Q: The target is the GXWXG protein from Atheliaceae: MSSPEQEFLNLLSKLDKSEAVSTETVGSVYEKLESITDPAFLTKGTGRWRGHSLSYDHPGHQMLVSMKWAGKVFHSKDDVDPVMQFDEDGKWVLNETLGHAQLREMVWNGKNTLAMIYDSFPVIDYFRSVNSDTVMGVMDNKTLRDAGPYYFYLTRA

The starting minibinder is: DELIAAFNAFSDAVQRGRLDPEEGEEAFEELFAMILEEYEEVEREVGPSPKLREALEALRNADYRNKPSEFFFLFLKFMAILNKLKKLR

Predicted starting complex, target first:
């Protein structure tokens, strides 16, 4: 039986080979991952995490590609920059339209984990750990639930 | 995708203060014309969709200047419905 980390790596291998991976398969990997309960897991060091989209069929994917999404920066529990973009010099700049966020523990689908709550709109991202340098996230936007869940992962920058 | 790129360019220009109110309204009309063109193509191909029409009208009336995050997610909602319907063609 493969570990959850190995199942995540297998998922990435399929995506690298342009193999179709269903949202259900991505979600099944996410649900096996361990919770994160300490904000320091995300905020320690530089707090900078490169963003990677997993839900290629979701309109959020094309949106983030067009925006040149770089990742997120977790400055502290109360100070998160969730949508950083690459500028023309390759530096990270905050998308001010989507603004700022904070971190809190929240129960979602029966499991407590660290979540990121946007300051200005009803969107919450729930994180699970793949390993010390990689997390998966799921975005729950109550106005977009008909589009299905949006999955992504972050790697420590 | 041209529409997503146009949306992001418009949203960025408004937020960076590069468009006065008259310029913003003109640019929005151009963006909405592109949105409407996509809507009409899908309606022609798969018939009327009340959900897509509701999303279109929400975008028509969006306060892109004072509620930019709401505008962003209204656009995402429109695109989500639009793309789902395109898979039926």
């Amino acid at each position: 039986m493969s570990s959850p980390e190995q199942e995540f790596l297998n998922l990435l291998s399929k995506l690298d080979k342009s193999e179709a991976v269903s949202t259900e398969t991505v979600g099944s990997v996410y649900e096996k991952l361990e919770s994160i309960t300490d904000p320091a897991f995300l905020t320690k060091g530089t707090g900078r995490w490169r963003g990677h989209s997993l839900s290629y069929d979701h309109p959020g994917h094309q949106m983030l590609v067009s925006m040149k999404w770089a990742g997120k920066v977790f400055h502290s529990k109360d100070d998160v920059d969730p949508v950083m973009q690459f500028d023309e010099d390759g530096k990270w700049v905050l998308n001010e339209t989507l603004g700022h966020a904070q971190l809190r523990e929240m129960v979602w689908n029966g499991k407590n984990t660290l979540a990121m709550i946007y300051d200005s709109f009803p969107v919450i991202d729930y994180f699970r750990s793949v390993n010390s340098d990689t997390v998966m996230g799921v975005m729950d936007n109550k106005t977009l639930r008909d589009a299905g869940p949006y999955y992504f992962y972050l790697t420590r920058a | 995708d041209e529409l997503i790129a146009a949306f992001n360019a418009f949203s960025d220009a408004v937020q960076r203060g590069r468009l006065d109110p008259e310029e913003g309204e003109e640019a929005f009309e151009e963006l909405f014309a592109m949105i409407l063109e996509e809507y009409e193509e899908v309606e022609r191909e798969v018939g009327p969709s009340p959900k897509l029409r509701e999303a279109l009208e929400a975008l028509r009336n969006a306060d892109y200047r004072n509620k930019p995050s709401e505008f962003f997610f209204l656009f995402l909602k429109f695109m989500a419905i639009l793309n789902k319907l395109k898979k039926l063609r």

All structures and binding effects here are computed, not measured.

What does S69D+F75N do?

A: It is predicted to weaken binding greatly. In the binder's fourth helix, Ser69 lies against target Phe121 and Phe75 against target Met63. Charged or polar replacements may suit these greasy partners poorly, but no reliable complex emerges to inspect.

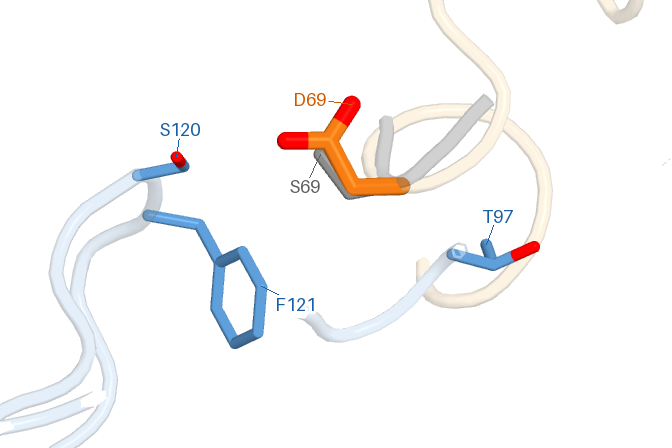
S69D near target Thr97, Ser120 and Phe121, with the old side chain gray, the new orange and target residues blue. The close-ups each come from a single predicted structure, whose polar contacts are dashed; some don't hold up in repeat predictions, and the text doesn't count them.

Q: Does N8Y+F75W change the prediction?

A: Predicted affinity falls steeply. Asn8, in the binder's first helix, originally hydrogen-bonds to target Ser66. Two larger side chains might crowd this area, though the new placement is too uncertain to tell.

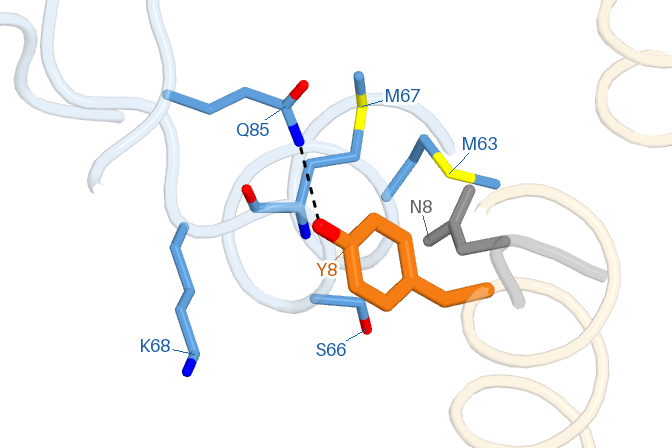
N8Y near target Met63, Ser66 and Met67.

Q: What about N8V+S11L?

A: This pair is predicted to strengthen binding, and its design becomes the parent sequence. Binder Val8 trades the hydrogen bond for nonpolar contact with target Ser66 and Met67, while Leu11, like the serine before it, only grazes target Thr97. Covering the methionine may help, but neither swap is isolated.

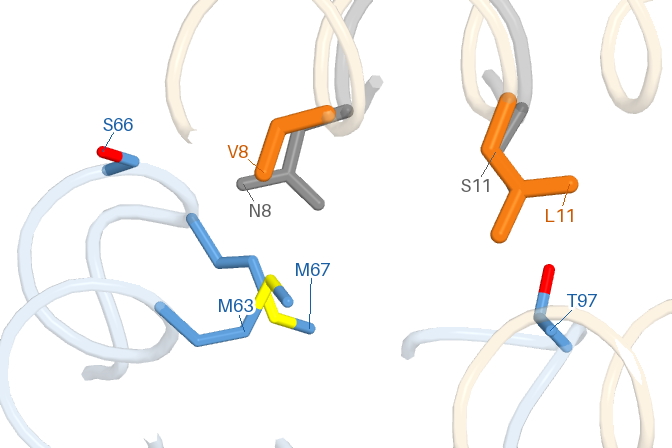
N8V+S11L near target Ser66, Met67 and Thr97.

Q: How does I4V+K51E+F72W+F73E compare?

A: It is expected to be a much weaker binder. Binder Phe73 covers target Leu98, Phe121 and Val123; glutamate keeps only Phe121 of these, despite adding hydrogen bonds to Asn141 and Thr143. In the binder's third helix, Glu51 turns a salt bridge with target Asp146 into a meeting of like charges. Binder Val4 and Trp72 retain their predecessors' partners, so the glutamates are the likelier cause.

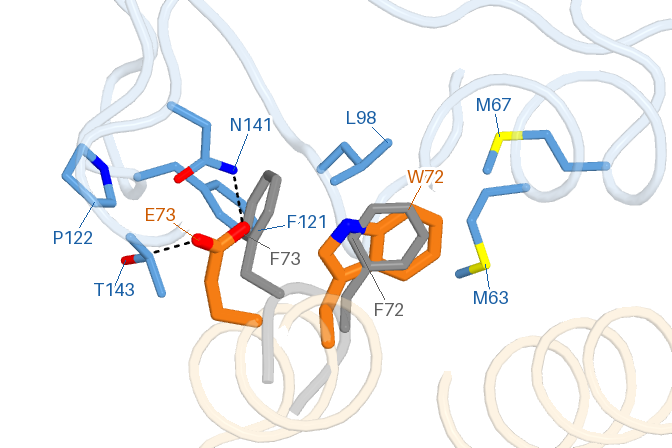
F73E+F72W near target Leu98, Phe121, Asn141 and Thr143.

Q: And S69T+M79F?

A: Predicted affinity is essentially unchanged, so the parent sequence stays. Binder Thr69 keeps target Phe121 and hydrogen-bonds to the backbone of target Thr97, while binder Phe79 touches target Gln62 as well as Pro59. Binder Pro68 loses Thr97, perhaps offsetting those gains.

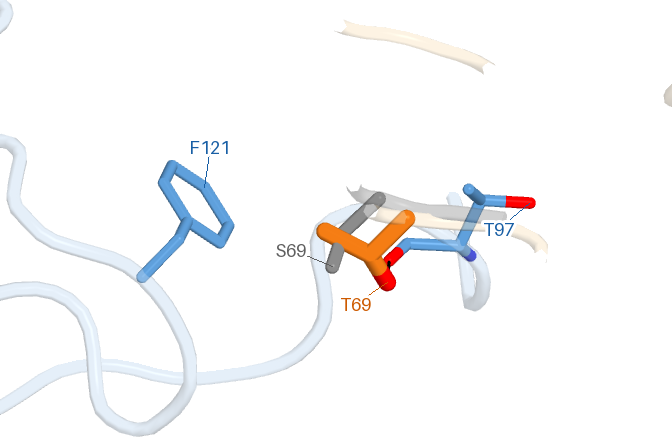
S69T near target Thr97 and Phe121.

Q: What follows from L11E+F72H+F73Y+F75E?

A: These swaps are predicted to destabilize the complex severely, leaving no dependable placement. The three binder phenylalanines originally cover a hydrophobic patch that includes target Met63, Met67, Leu98 and Phe121. More polar replacements plausibly pay a price for being buried away from water.

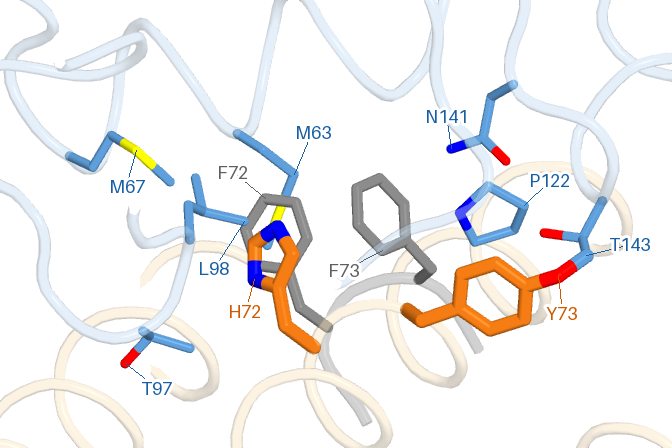
F73Y+F72H near target Met63, Met67, Leu98 and Asn141.

Q: How does L76T+K77R fare?

A: Predicted affinity falls. Binder Leu76 spans target Pro59, Met63 and Leu144, but the shorter threonine misses Met63. Binder Arg77 keeps Leu144 and gains a salt bridge with target Asp146, apparently too little to compensate.

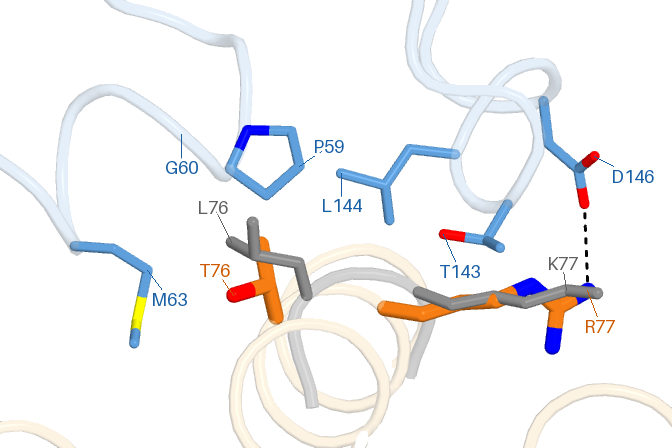
L76T+K77R near target Pro59, Met63, Leu144 and Asp146.

Q: What happens with A5S+P68Y+L76Y+K77H?

A: Expect a far weaker binder. Binder Tyr76 additionally reaches target His58, Gly60 and Met139, hydrogen-bonding to the histidine. Binder Tyr68 loosens the contact with target Thr97, while Ser5 and His77 change little. With new hydrogen bonds elsewhere too, the contacts do not explain the loss.

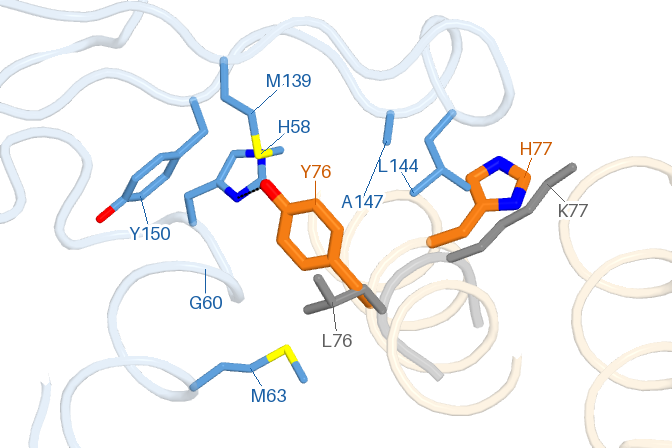
L76Y+K77H near target His58, Met63, Met139 and Leu144.

Q: What is the effect of Q15S+S69L?

A: The pair is predicted to weaken binding. Binder Ser15 hydrogen-bonds to target Thr97, which the glutamine only brushes, and binder Leu69 extends from target Phe121 to Leu98 and Ser120. Those look like gains, so the cause is unclear, though position 69 may prefer a small, uncharged residue.

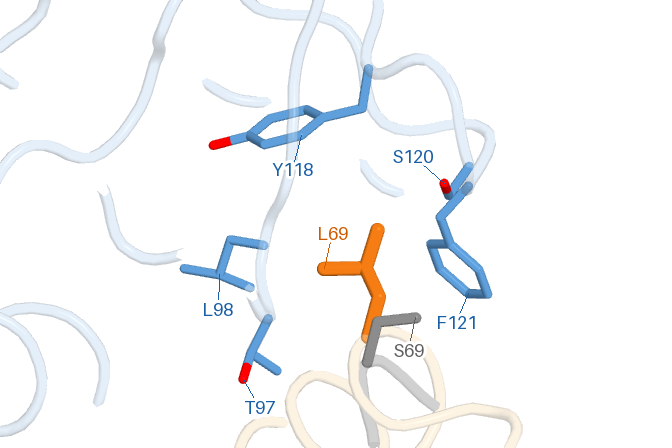
S69L near target Leu98, Ser120 and Phe121.

Q: And V8L+Q15N+F73V+N83F?

A: Predicted affinity drops sharply. Binder Val73 touches target Phe121 and Thr143 but loses Leu98 and Val123, and binder Leu76 slips off target Pro59. Binder Leu8, Asn15 and Phe83 gain contact with target Met63, Thr97 and Pro59, respectively. Losing the ring at position 73 plausibly outweighs those additions.

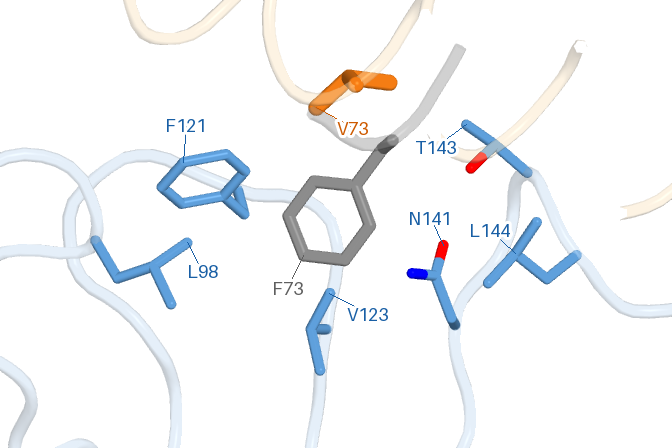
F73V near target Leu98, Phe121, Val123 and Thr143.

Q: Where does F7V+Q15S+P68N+F72I stand?

A: It is expected to be a weaker binder. Binder Val7 scarcely reaches target Met63, and binder Ile72 leaves Met63 and Met67, resting on Thr97 and Leu98. Binder Ser15 and Asn68 leave their contacts much as before. Thinner coverage of the methionines from both helices may be responsible.

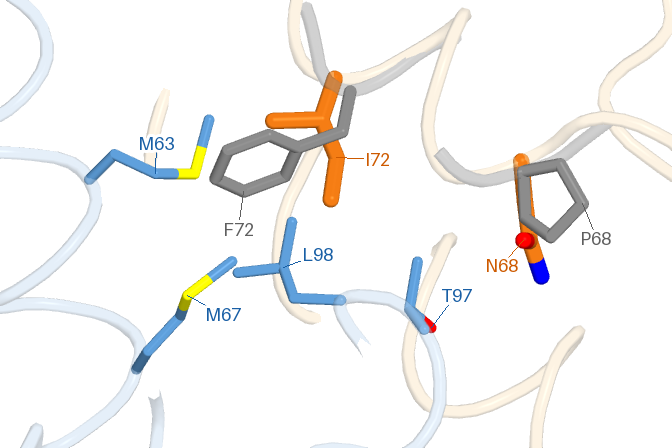
F72I+P68N near target Met63, Met67, Thr97 and Leu98.

Q: What does D1N+I4V+A5D+M79R do?

A: It is predicted to stabilize the complex, and all four swaps enter the parent sequence. Binder Asp5 hydrogen-bonds to target Ser66, which alanine only skims. Binder Arg79 exchanges contact with target Pro59 for a hydrogen bond to Gln62. Binder Val4 keeps target Gln62 and Met63, and Asn1 brushes Gln62. Matching polar partners beside the hydrophobic patch may help, though no single swap can take the credit.

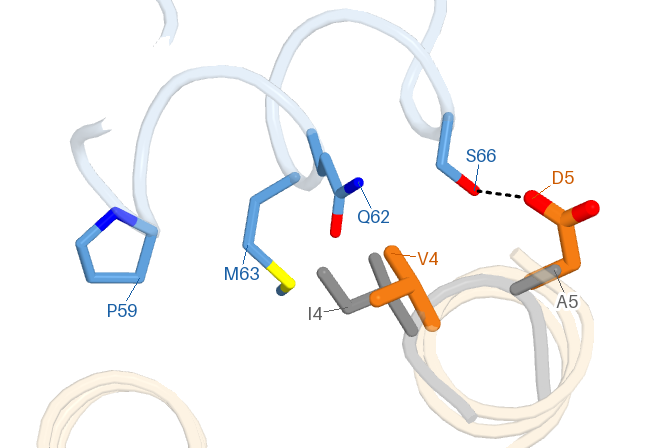
I4V+A5D near target Gln62, Met63 and Ser66.

Q: How about Q15N+F72H+R79I+A80V?

A: Predicted affinity falls a long way. Binder His72 loses target Met67 and puts a polar ring against Met63 and Leu98, while binder Ile79 cannot hydrogen-bond to target Gln62. Binder Asn15 preserves the parent sequence's hydrogen bond to target Thr97, and Val80 adds target Ala147 to Pro59. The histidine is a plausible culprit.

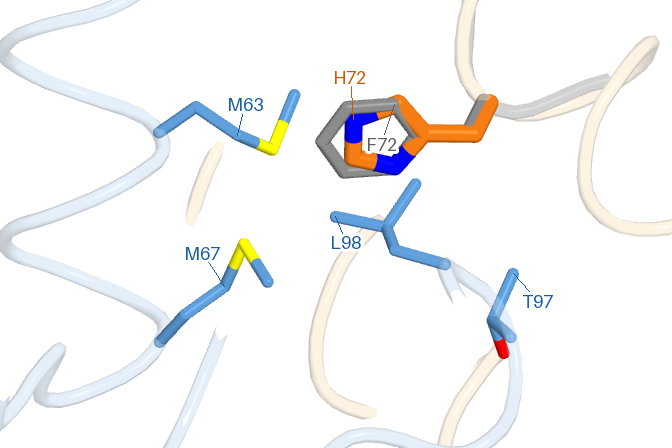
F72H near target Met63, Met67 and Leu98.

Q: What comes of K51R+F72L+R79A+K87N?

A: Predicted binding holds about level, and the parent sequence is kept. Binder Leu72 retains only target Leu98, Ala79 loses the bond to target Gln62, and Asn87 gives up a faint contact with target Asp57. Binder Arg51 forms a salt bridge with target Asp146, which may compensate. Evidently neither Phe72 nor Arg79 is indispensable.

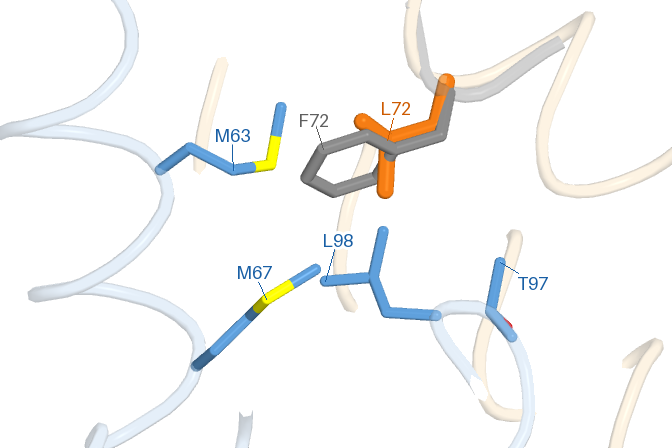
F72L near target Met63, Met67 and Leu98.

Q: And V8N+N66G+K67R+F72L?

A: Predicted affinity hardly moves, so these swaps are not carried forward. Here binder Leu72 reaches target Met63, Met67 and Leu98, just as phenylalanine does. Binder loop positions 66 and 67 make no lasting target contact before or after. Binder Asn8 loosens contact with target Ser66 and Met67, which cautions against crediting Val8 alone for the earlier gain.

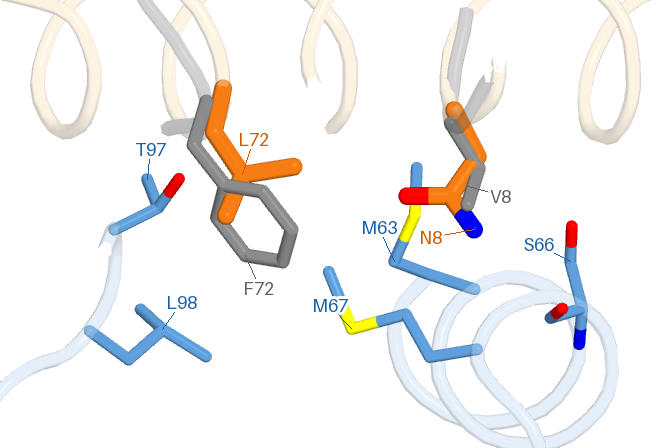
F72L+V8N near target Met63, Ser66, Met67 and Leu98.

Q: What does D5S+Q15H+F73P+A80F bring?

A: The design is expected to be a much weaker binder, with no trustworthy arrangement on the target. The swaps alter the binder's hydrogen-bond partners for target Ser66 and Thr97 and add bulk beside target Pro59. Proline also removes the binder's Phe73 ring and may distort its helix.

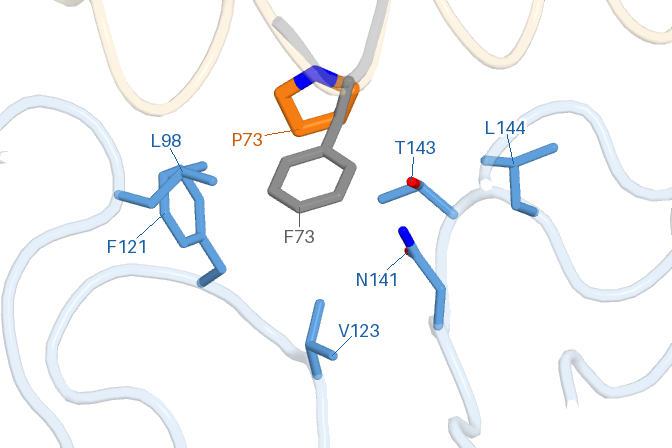
F73P near target Leu98, Phe121 and Val123.

Q: And N1E+P68A+F73L+K77D?

A: These swaps are predicted to destabilize the complex markedly, and the binder sits differently. Binder Leu73 meets target Met63 instead of Leu98, Phe121 and Val123, and Ala68 drifts from target Thr97 toward Thr143 and Leu144. Binder Asp77 loses target Leu144, and Glu1 loses its light touch on Gln62. The shift suggests that Phe73 or Lys77 helps set the orientation.

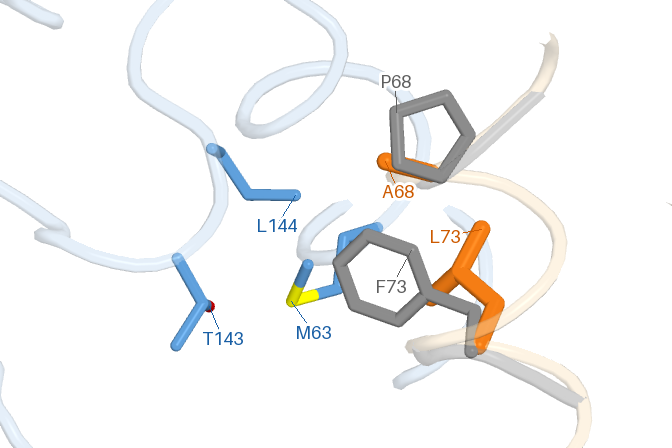
F73L+P68A near target Met63, Thr143 and Leu144, with the old binder laid onto the new pose.

Q: Which design is best overall?

A: The one carrying D1N+I4V+A5D+N8V+S11L+M79R. Its interface is confidently modelled, and it is expected to be a far stronger binder than the start: NELVDAFVAFLDAVQRGRLDPEEGEEAFEELFAMILEEYEEVEREVGPSPKLREALEALRNADYRNKPSEFFFLFLKFRAILNKLKKLR

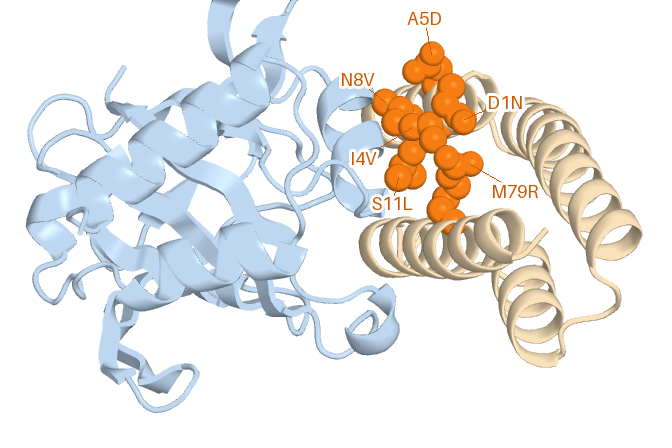
The final complex, with the target pale blue, the binder pale orange and side chains that differ from the start as orange spheres.

Q: What does this target want from a binder?

A: The predictions favor a hydrophobic core on the binder's fourth helix, though combined swaps make each position's role an inference. Keep Phe73 against target Leu98, Phe121 and Val123, Phe75 against Met63, and Leu76 across Pro59, Met63 and Leu144; every trial replacing any of them lowers predicted affinity. Binder position 72 accepts phenylalanine or leucine. The first helix completes the cover of the target's methionines with Val4, Phe7 and the less critical Val8.

Around that core, the predictions favor serine or threonine at binder position 69, a small Ala80 by target Pro59, and Lys77 along target Leu144. Polar binder residues suit the rim: Asp5 with target Ser66, Gln15 with Thr97, Arg79 with Gln62, and Lys84 with the backbone of Asp146. Avoid polar or oversized core residues, proline within the fourth helix, and negative charge facing target Asp146. Extra hydrogen bonds do not appear to repay a disturbed core.